# Reshaping a minibinder against a RidA family protein

The starting design was a 64-residue, three-helix minibinder set against a surface made almost entirely of loops, on a RidA family protein from a Chloroflexota bacterium.

Target sequence: MPKKAINPDGLFKANFYSQGVRAGNTVFIAGQVGAVAAGTVAGGGNDFKAEAKQAMENIRKVVETAGGKMSDVVRLTCFMTDMGLGKDLYPAIEAAFPGVKPAVTAIVVKSLGSLTYKVEIEGTAVIE

Starting binder: MVPIEEKEYEKAKTMNQEEFVEFQIKYAKKNGEIQGASDEELEKGYKEEYPSWQRRVEEEKRRQ

A model of the two together, with the target as the first chain:
Amino acid sequence: MPKKAINPDGLFKANFYSQGVRAGNTVFIAGQVGAVAAGTVAGGGNDFKAEAKQAMENIRKVVETAGGKMSDVVRLTCFMTDMGLGKDLYPAIEAAFPGVKPAVTAIVVKSLGSLTYKVEIEGTAVIE
Amino acid sequence: MVPIEEKEYEKAKTMNQEEFVEFQIKYAKKNGEIQGASDEELEKGYKEEYPSWQRRVEEEKRRQ
């Protein structure tokens, strides 16, 4: 099964991982944070709704570059830095995946890939 | 993303704004290629984020 690295324009280019990998009809989406390409947080770290929306947009960029669409996403695993963020995170998921209802896990972790990131979301898509 | 290691995270709790900005830029460049931002734009962005980091540090103290 051929594997293809997915590294969309406009996302951070990491030294040692791809933003996604497509293997056959399955897309593995590396954890997306609420940052723009420069690595700074959408909304300046002061607007978690903007940060969550940006994380969803980054997922969209990966899945679309892989040849899929957001409705192909079947799994999300969400890492948050604080329990109170969930109240804003789930509405952002609903807005990004209207009627899709992917399998979702959300857990709290101490830190992410920057001192100011509050959410990271990895996923899996299956393209028909 | 690779999370910041505990030693660096704990040390960052004592950083002033200038140290924080330098740390954030250095860590981002260590992990990949920054796109579409000059050094000045990065500095401005991380200065804007510093209060968010201060709030996280204060929140964490409250829970201990």
């Amino acid at each position: 099964m051929p594997k293809k690295a997915i590294n969309p324009d406009g996302l951070f280019k990491a030294n040692f991982y791809s933003q996604g990998v497509r293997a056959g009809n399955t897309v593995f989406i590396a954890g997306q944070v609420g940052a723009v390409a420069a690595g700074t947080v959408a909304g300046g770290g002061n607007d978690f709704k903007a940060e969550a929306k940006q994380a969803m947009e980054n997922i969209r960029k990966v899945v679309e570059t892989a040849g899929g669409k957001m409705s192909d996403v079947v799994r999300l695993t969400c890492f948050m830095t604080d329990m109170g963020l969930g109240k804003d995170l789930y509405p952002a998921i609903e807005a990004a995946f209207p009627g899709v209802k992917p399998a979702v896990t959300a857990i709290v972790v101490k830190s992410l890939g920057s001192l100011t990131y509050k959410v990271e979301i990895e996923g899996t898509a299956v393209i028909e | 993303m690779v999370p910041i290691e505990e030693k660096e995270y704990e040390k960052a709790k004592t950083m002033n704004q200038e140290e924080f900005v330098e740390f954030q830029i250095k860590y981002a460049k260590k992990n990949g290629e920054i796109q579409g931002a000059s050094d000045e734009e990065l500095e401005k962005g991380y200065k804007e984020e510093y209060p968010s980091w201060q709030r996280r540090v204060e929140e964490e103290k409250r829970r201990q």

Every structure and binding outcome here came from computation rather than experiment.

The binder's N-terminal tail ran along target Ser111 and Leu112, while its Ile4, Phe20, Phe23 and Trp53 gathered around target Leu115. Its middle loop lay beside target Phe12 and Lys13, and its third helix covered the target's Thr40 to Asn46 stretch. Each variant was built from, and compared with, the best design so far, called the parent sequence. Below, residues belong to the binder unless marked as the target's.

## 1. Pro3Ser/Ala28Val

The predicted binding outcome for Pro3Ser/Ala28Val, compared with the parent sequence, was a wash. In the tail, Ser3 traded proline's packing against target Leu112 for a hydrogen bond to the backbone of target Ser111. In helix 2, the larger Val28 made fuller contact with target Phe12. Neither substitution was kept.

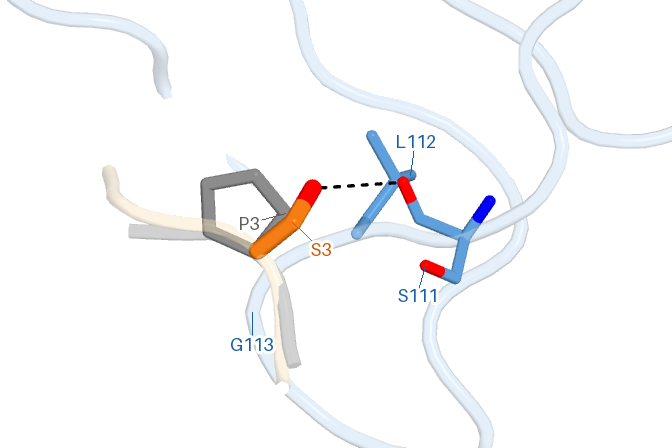
Pro3Ser, with the old side chain in gray, the new one in orange, and target Ser111, Leu112 and Gly113 in blue. Throughout, dashed lines are the polar contacts of just the one model drawn; a bond that most other predictions lack is treated as absent in the text.

## 2. Glu49Met/Arg56Val

Here was the deal with Glu49Met/Arg56Val: it was predicted to bind worse. In helix 3, Met49 preserved glutamate's packing but lost its hydrogen bonds to target Thr116 and the Val41 backbone. Val56 gave up arginine's bonds to the backbone of target Leu115 and Tyr117. Hydrophobic contact was probably a poor replacement for these polar links.

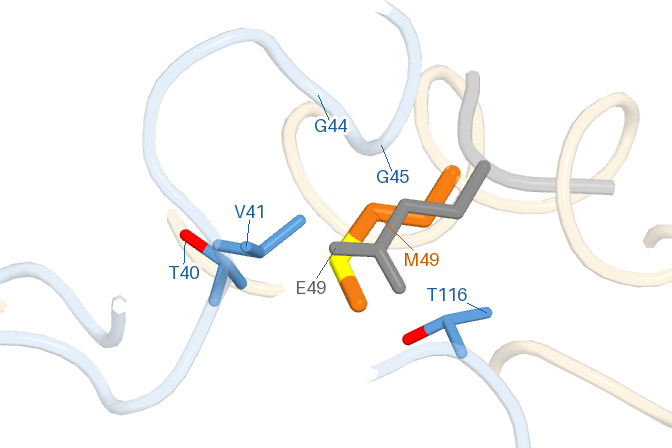
Glu49Met among target Thr40, Val41, Gly44 and Thr116.

## 3. Gly32His/Ile34Met/Trp53Ser

The binder bearing Gly32His/Ile34Met/Trp53Ser was predicted to underperform the parent sequence. In the middle loop, His32 settled against target Phe12 and Ala14, and Met34 still met target Ala38. Ser53 continued to touch target Leu115, but serine offers much less nonpolar surface than tryptophan. That may have mattered, as may the loss of Ile4's backbone hydrogen bond with target Leu112.

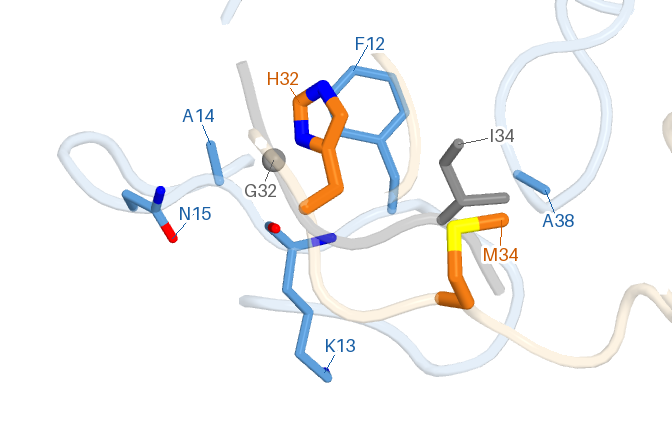
Gly32His and Ile34Met beside target Phe12, Ala14 and Ala38.

## 4. Gly32Lys/Ile34Thr/Gln35Glu

For Gly32Lys/Ile34Thr/Gln35Glu, the computed outcome was a gain. Glu35 exchanged a hydrogen bond to the backbone of target Leu11 for a salt bridge with target Lys13. Where glycine had only grazed the surface, Lys32 lay against target Phe12 and bonded to the backbone of target Ala38. Thr34 lost isoleucine's contact with that alanine. The new interactions plausibly outweighed the losses, and this became the parent sequence.

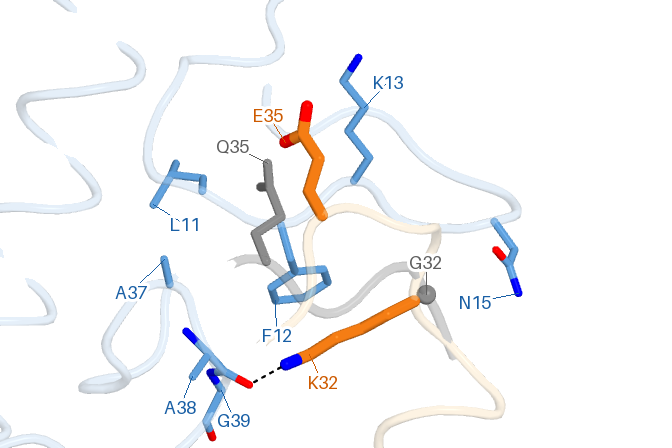
Gln35Glu and Gly32Lys near target Leu11, Phe12, Lys13 and Ala38.

## 5. Asn31Ala/Glu48Lys

The Asn31Ala/Glu48Lys variant was expected to bind far worse. At the end of helix 2, Ala31 lost the backbone pairing with target Asn15. In helix 3, Lys48 reversed the charge and only brushed target Gly44 and Asn46, both of which Glu48 had engaged. The lost hydrogen bonds involved the main chain, suggesting that the binder had shifted on the surface.

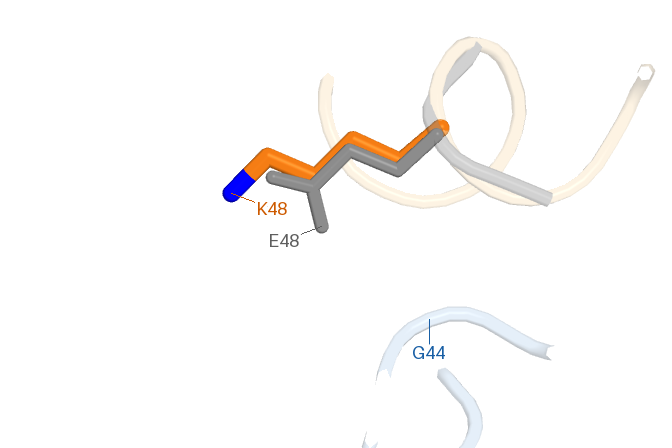
Glu48Lys next to target Gly44.

## 6. Ile4Gln/Asn31Ser/Glu49Lys

With Ile4Gln/Asn31Ser/Glu49Lys, the binder fell far short of the parent sequence in predicted binding. It could not be placed reliably on the target, leaving its contacts unknown. Possible causes included a polar glutamine where Ile4 had touched target Leu115, and a lysine unable to accept hydrogen bonds as Glu49 could.

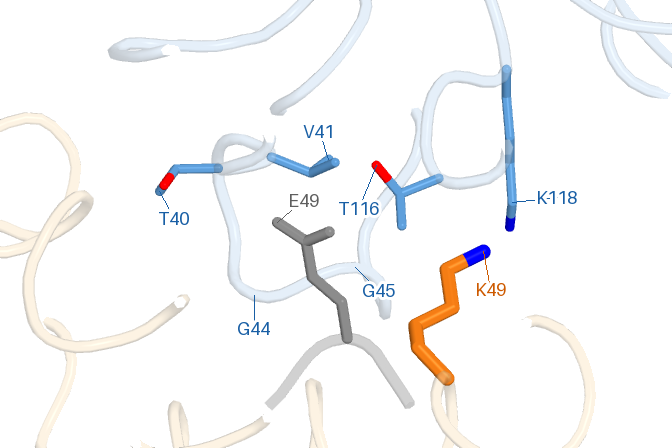
Glu49Lys with target Thr40, Val41, Thr116 and Lys118.

## 7. Glu33Phe/Glu48Lys/Arg63His

The modelled result of Glu33Phe/Glu48Lys/Arg63His was a loss. Phe33 found target Phe12 and Tyr117 but surrendered the middle loop's backbone pairing with target Lys13. Lys48 no longer rested on target Gly44, and His63, near the C-terminus, lost the salt bridge to target Asp82. Any benefit from the aromatic ring may have been masked by these costs.

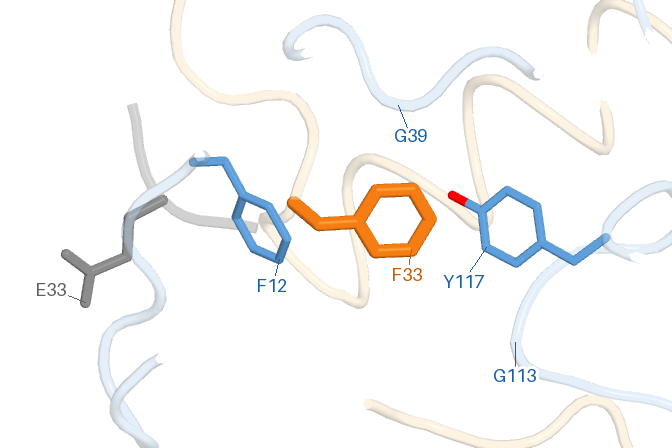
Glu33Phe near target Phe12, Gly113 and Tyr117, with the old binder laid onto the new pose.

## 8. Ile4Val/Glu59Arg

As for Ile4Val/Glu59Arg, it was predicted to bind better. The smaller Val4 let go of target Gly113 but kept its backbone bonds to target Ser111 and Leu112 and its packing against target Leu115. In helix 3, Glu59 had made no lasting contact, and Arg59 only skimmed target Asp82. The contacts did not clearly explain the gain, though positive charge near that aspartate may have helped. Both substitutions were carried forward.

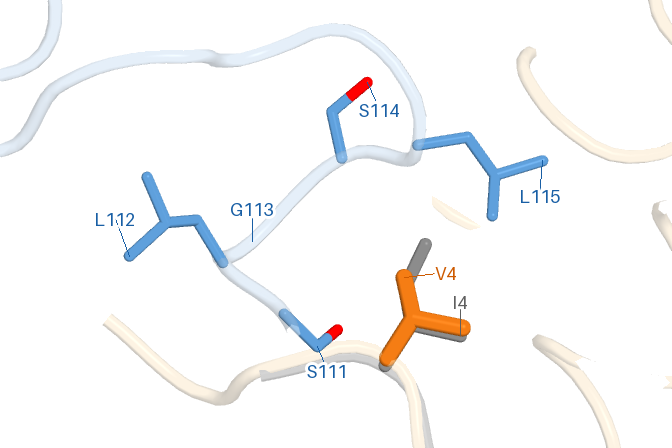
Ile4Val along target Ser111 to Leu115.

## 9. Ser52Ala/Trp53Tyr/Arg56Val

The binder carrying Ser52Ala/Trp53Tyr/Arg56Val badly underperformed the parent sequence in the predictions, and no dependable binding arrangement emerged. Alanine removed the hydroxyl through which Ser52 had bonded to target Gly45 and Lys118, while valine lacked arginine's reach and donor groups. With the ring against target Leu115 also changed, helix 3 probably lost too much support at once.

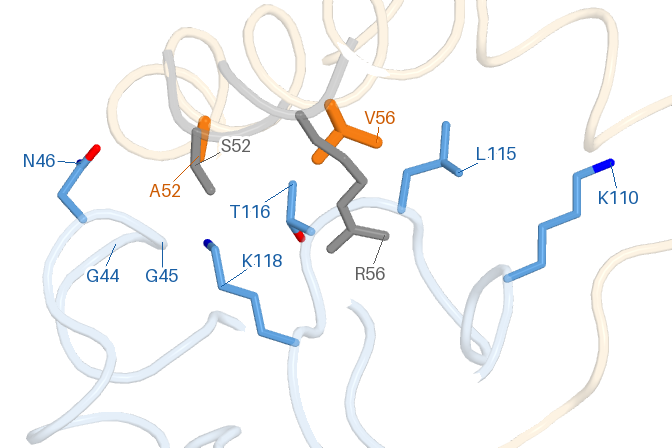
Ser52Ala and Arg56Val with target Gly45, Leu115 and Lys118.

## 10. Val4Asn/Phe20Tyr/Ala37Leu

The predicted outcome for Val4Asn/Phe20Tyr/Ala37Leu was a large loss, with the binder's position too uncertain to assign contacts. Val4 and Phe20 had both touched target Leu115, so added polarity may have suited that patch poorly. Leu37 might also have crowded target Ala38, where a small alanine had fitted.

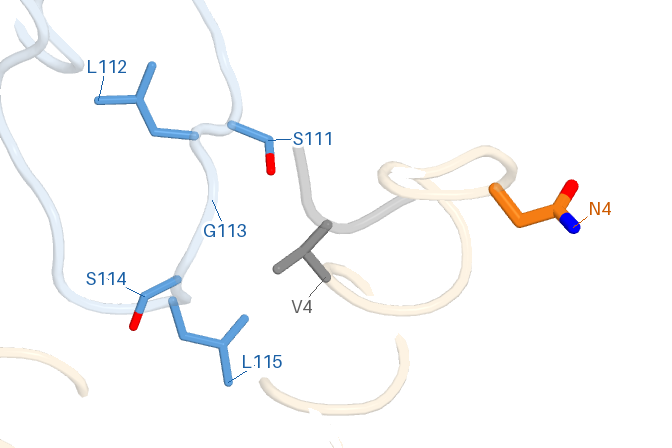
Val4Asn beside target Ser111 to Leu115, with the variant laid onto the earlier design's pose.

## 11. Val4Ile/Gln24Met/Lys32Gly

Here was the story with Val4Ile/Gln24Met/Lys32Gly: its computed binding was far worse. In helix 2, Met24 still touched target Leu115 but lost glutamine's hydrogen bonds to target Ser114 and Thr116. Ile4 lacked the backbone bond to target Ser111, and Gly32 scarcely reached target Phe12. Since both had been in the starting design, Met24 was a natural suspect, though it was never tested alone.

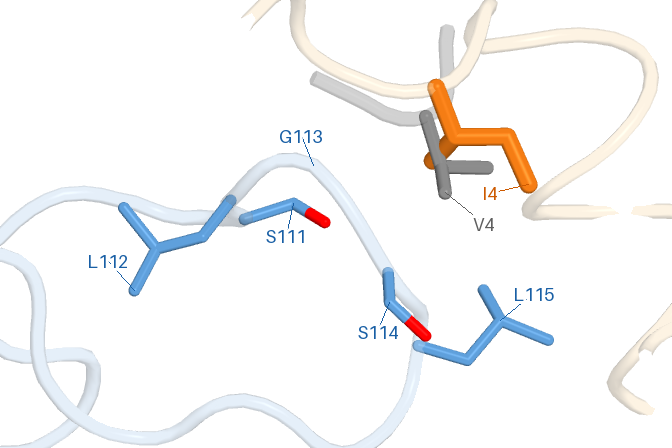
Val4Ile alongside target Ser111, Leu112 and Leu115.

## 12. Pro3Gly/Arg55Lys

The binder bearing Pro3Gly/Arg55Lys trailed the parent sequence in predicted binding. Gly3 gave up most of proline's contact with target Ser111 and Leu112, and probably loosened the tail. In helix 3, Lys55 lost arginine's hydrogen bond to target Asn46 despite carrying the same charge.

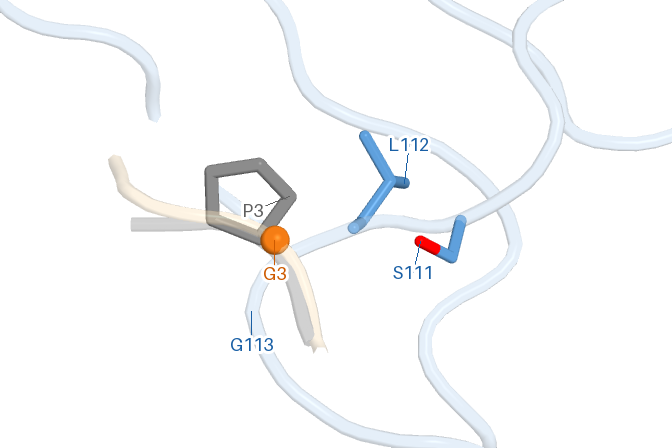
Pro3Gly beside target Ser111, Leu112 and Gly113.

## 13. Val4Tyr/Gln24Leu/Ser52Val

Against the parent sequence, Val4Tyr/Gln24Leu/Ser52Val gave a large predicted loss and no trustworthy model of the complex. The leucine and valine side chains could not reproduce the hydrogen bonds of Gln24 and Ser52. Tyrosine may also have been too bulky for Val4's place beside target Ser114 and Leu115.

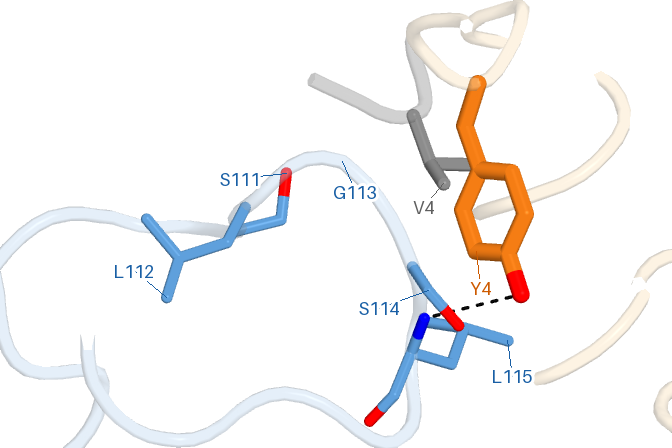
Val4Tyr with target Ser111 to Leu115.

## 14. Val4Met/Glu10Gln/Phe20Leu

The Val4Met/Glu10Gln/Phe20Leu variant was expected to bind far worse, and its placement remained unresolved. Gln10 removed the charge behind helix 1's salt bridge to target Lys110. Met4 and Leu20 kept two neighbors of target Leu115 hydrophobic but changed their shapes, so either charge or fit could have been responsible.

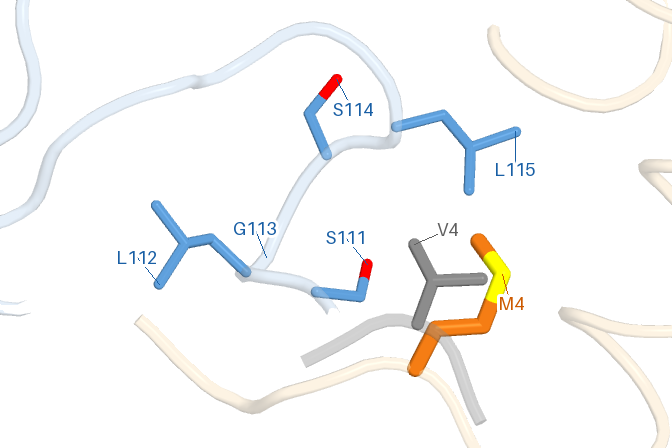
Val4Met near target Leu112, Ser114 and Leu115.

## 15. Tyr27Phe/Lys32Gly/Glu33Tyr

The binder bearing Tyr27Phe/Lys32Gly/Glu33Tyr was predicted to outperform the parent sequence. Tyr33 gave up the backbone pairing with target Lys13 and nestled among target Phe12, Ala14, Tyr17 and Gly113. In helix 2, Phe27 pressed against target Gly113, which Tyr27 had only grazed. Gly32 lost lysine's packing against target Phe12, while Gln24 and Thr34 gained hydrogen bonds to the target backbone. Aromatic coverage of this largely nonpolar patch was a plausible cause, and all three substitutions were kept.

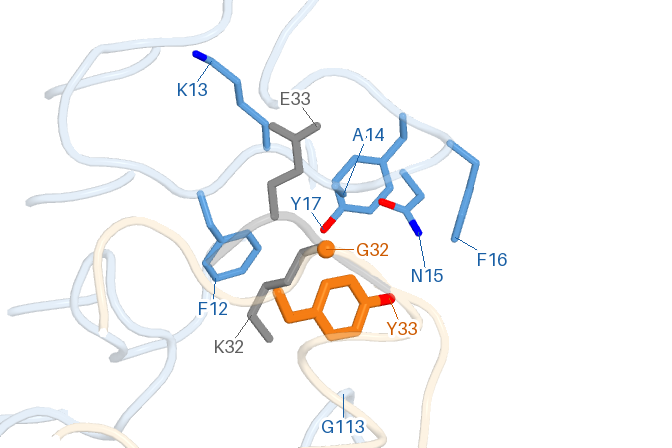
Glu33Tyr and Lys32Gly near target Phe12, Ala14, Tyr17 and Gly113, with the old binder laid onto the new pose.

## 16. Val4Ile/Trp53Tyr

The computed outcome for Val4Ile/Trp53Tyr was a large loss. Ile4 retained valine's contacts and added target Gly113, and Tyr53 still touched target Leu115, so the local contacts explained little. Elsewhere, Gln24 lost its hydrogen bond to target Thr116 and Glu48 its bond to target Asn46, hinting that altered packing had disturbed the surroundings.

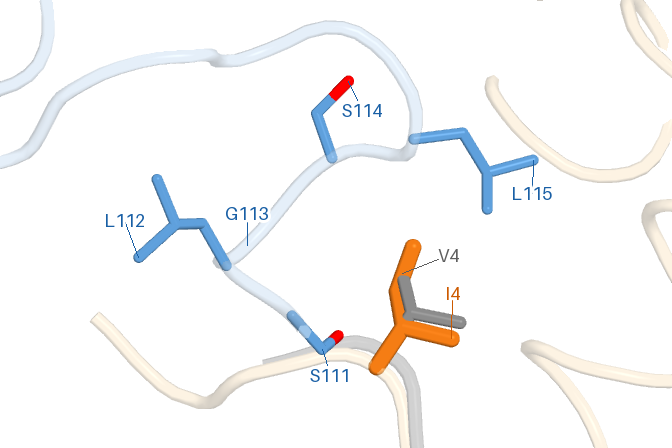
Val4Ile with target Gly113, Ser114 and Leu115.

## What this target wants from a binder

The best design overall was variant 15: MVPVEEKEYEKAKTMNQEEFVEFQIKFAKKNGYTEGASDEELEKGYKEEYPSWQRRVEREKRRQ

It carried Ile4Val/Tyr27Phe/Glu33Tyr/Ile34Thr/Gln35Glu/Glu59Arg, had a confidently modelled interface, and was predicted to bind far better than the starting design.

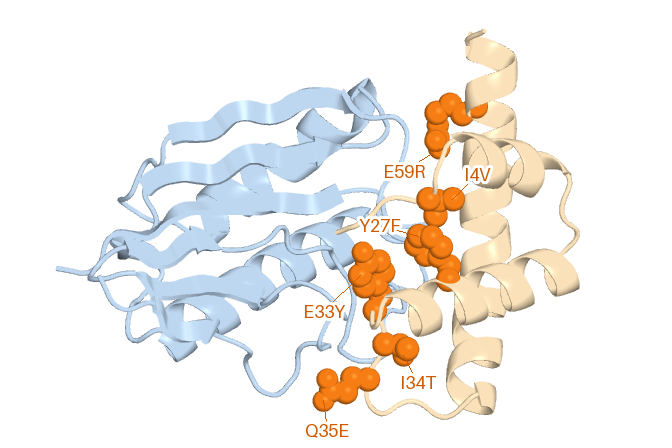
The final complex, with the target in pale blue, the binder in pale orange, and side chains that differ from the start as orange spheres.

Substitutions always came in groups, so preferences at single positions remained inferences. The predictions favored a hydrophobic collar around target Leu115, including a compact Val4 and the aromatic Phe20, Phe23 and Trp53, with a rigid Pro3 beside the tail's backbone bonds. They also favored rings at positions 27 and 33, facing target Gly113 and Phe12, in a design that retained Thr34, Glu35 and Arg59.

Around that packing, the predictions preferred polar side chains able to hydrogen-bond to the target's loops: Gln24, Glu49, Ser52, Arg55 and Arg56. Asn31 and Glu48 added backbone bonds, while Glu10 and Arg63 matched the charges of target Lys110 and Asp82.

The changes to avoid, by the same predictions, were hydrophobic replacements at positions 24, 49, 52 and 56, charge reversals at 48 and 49, smaller residues at 53, and polar or larger residues in place of Val4.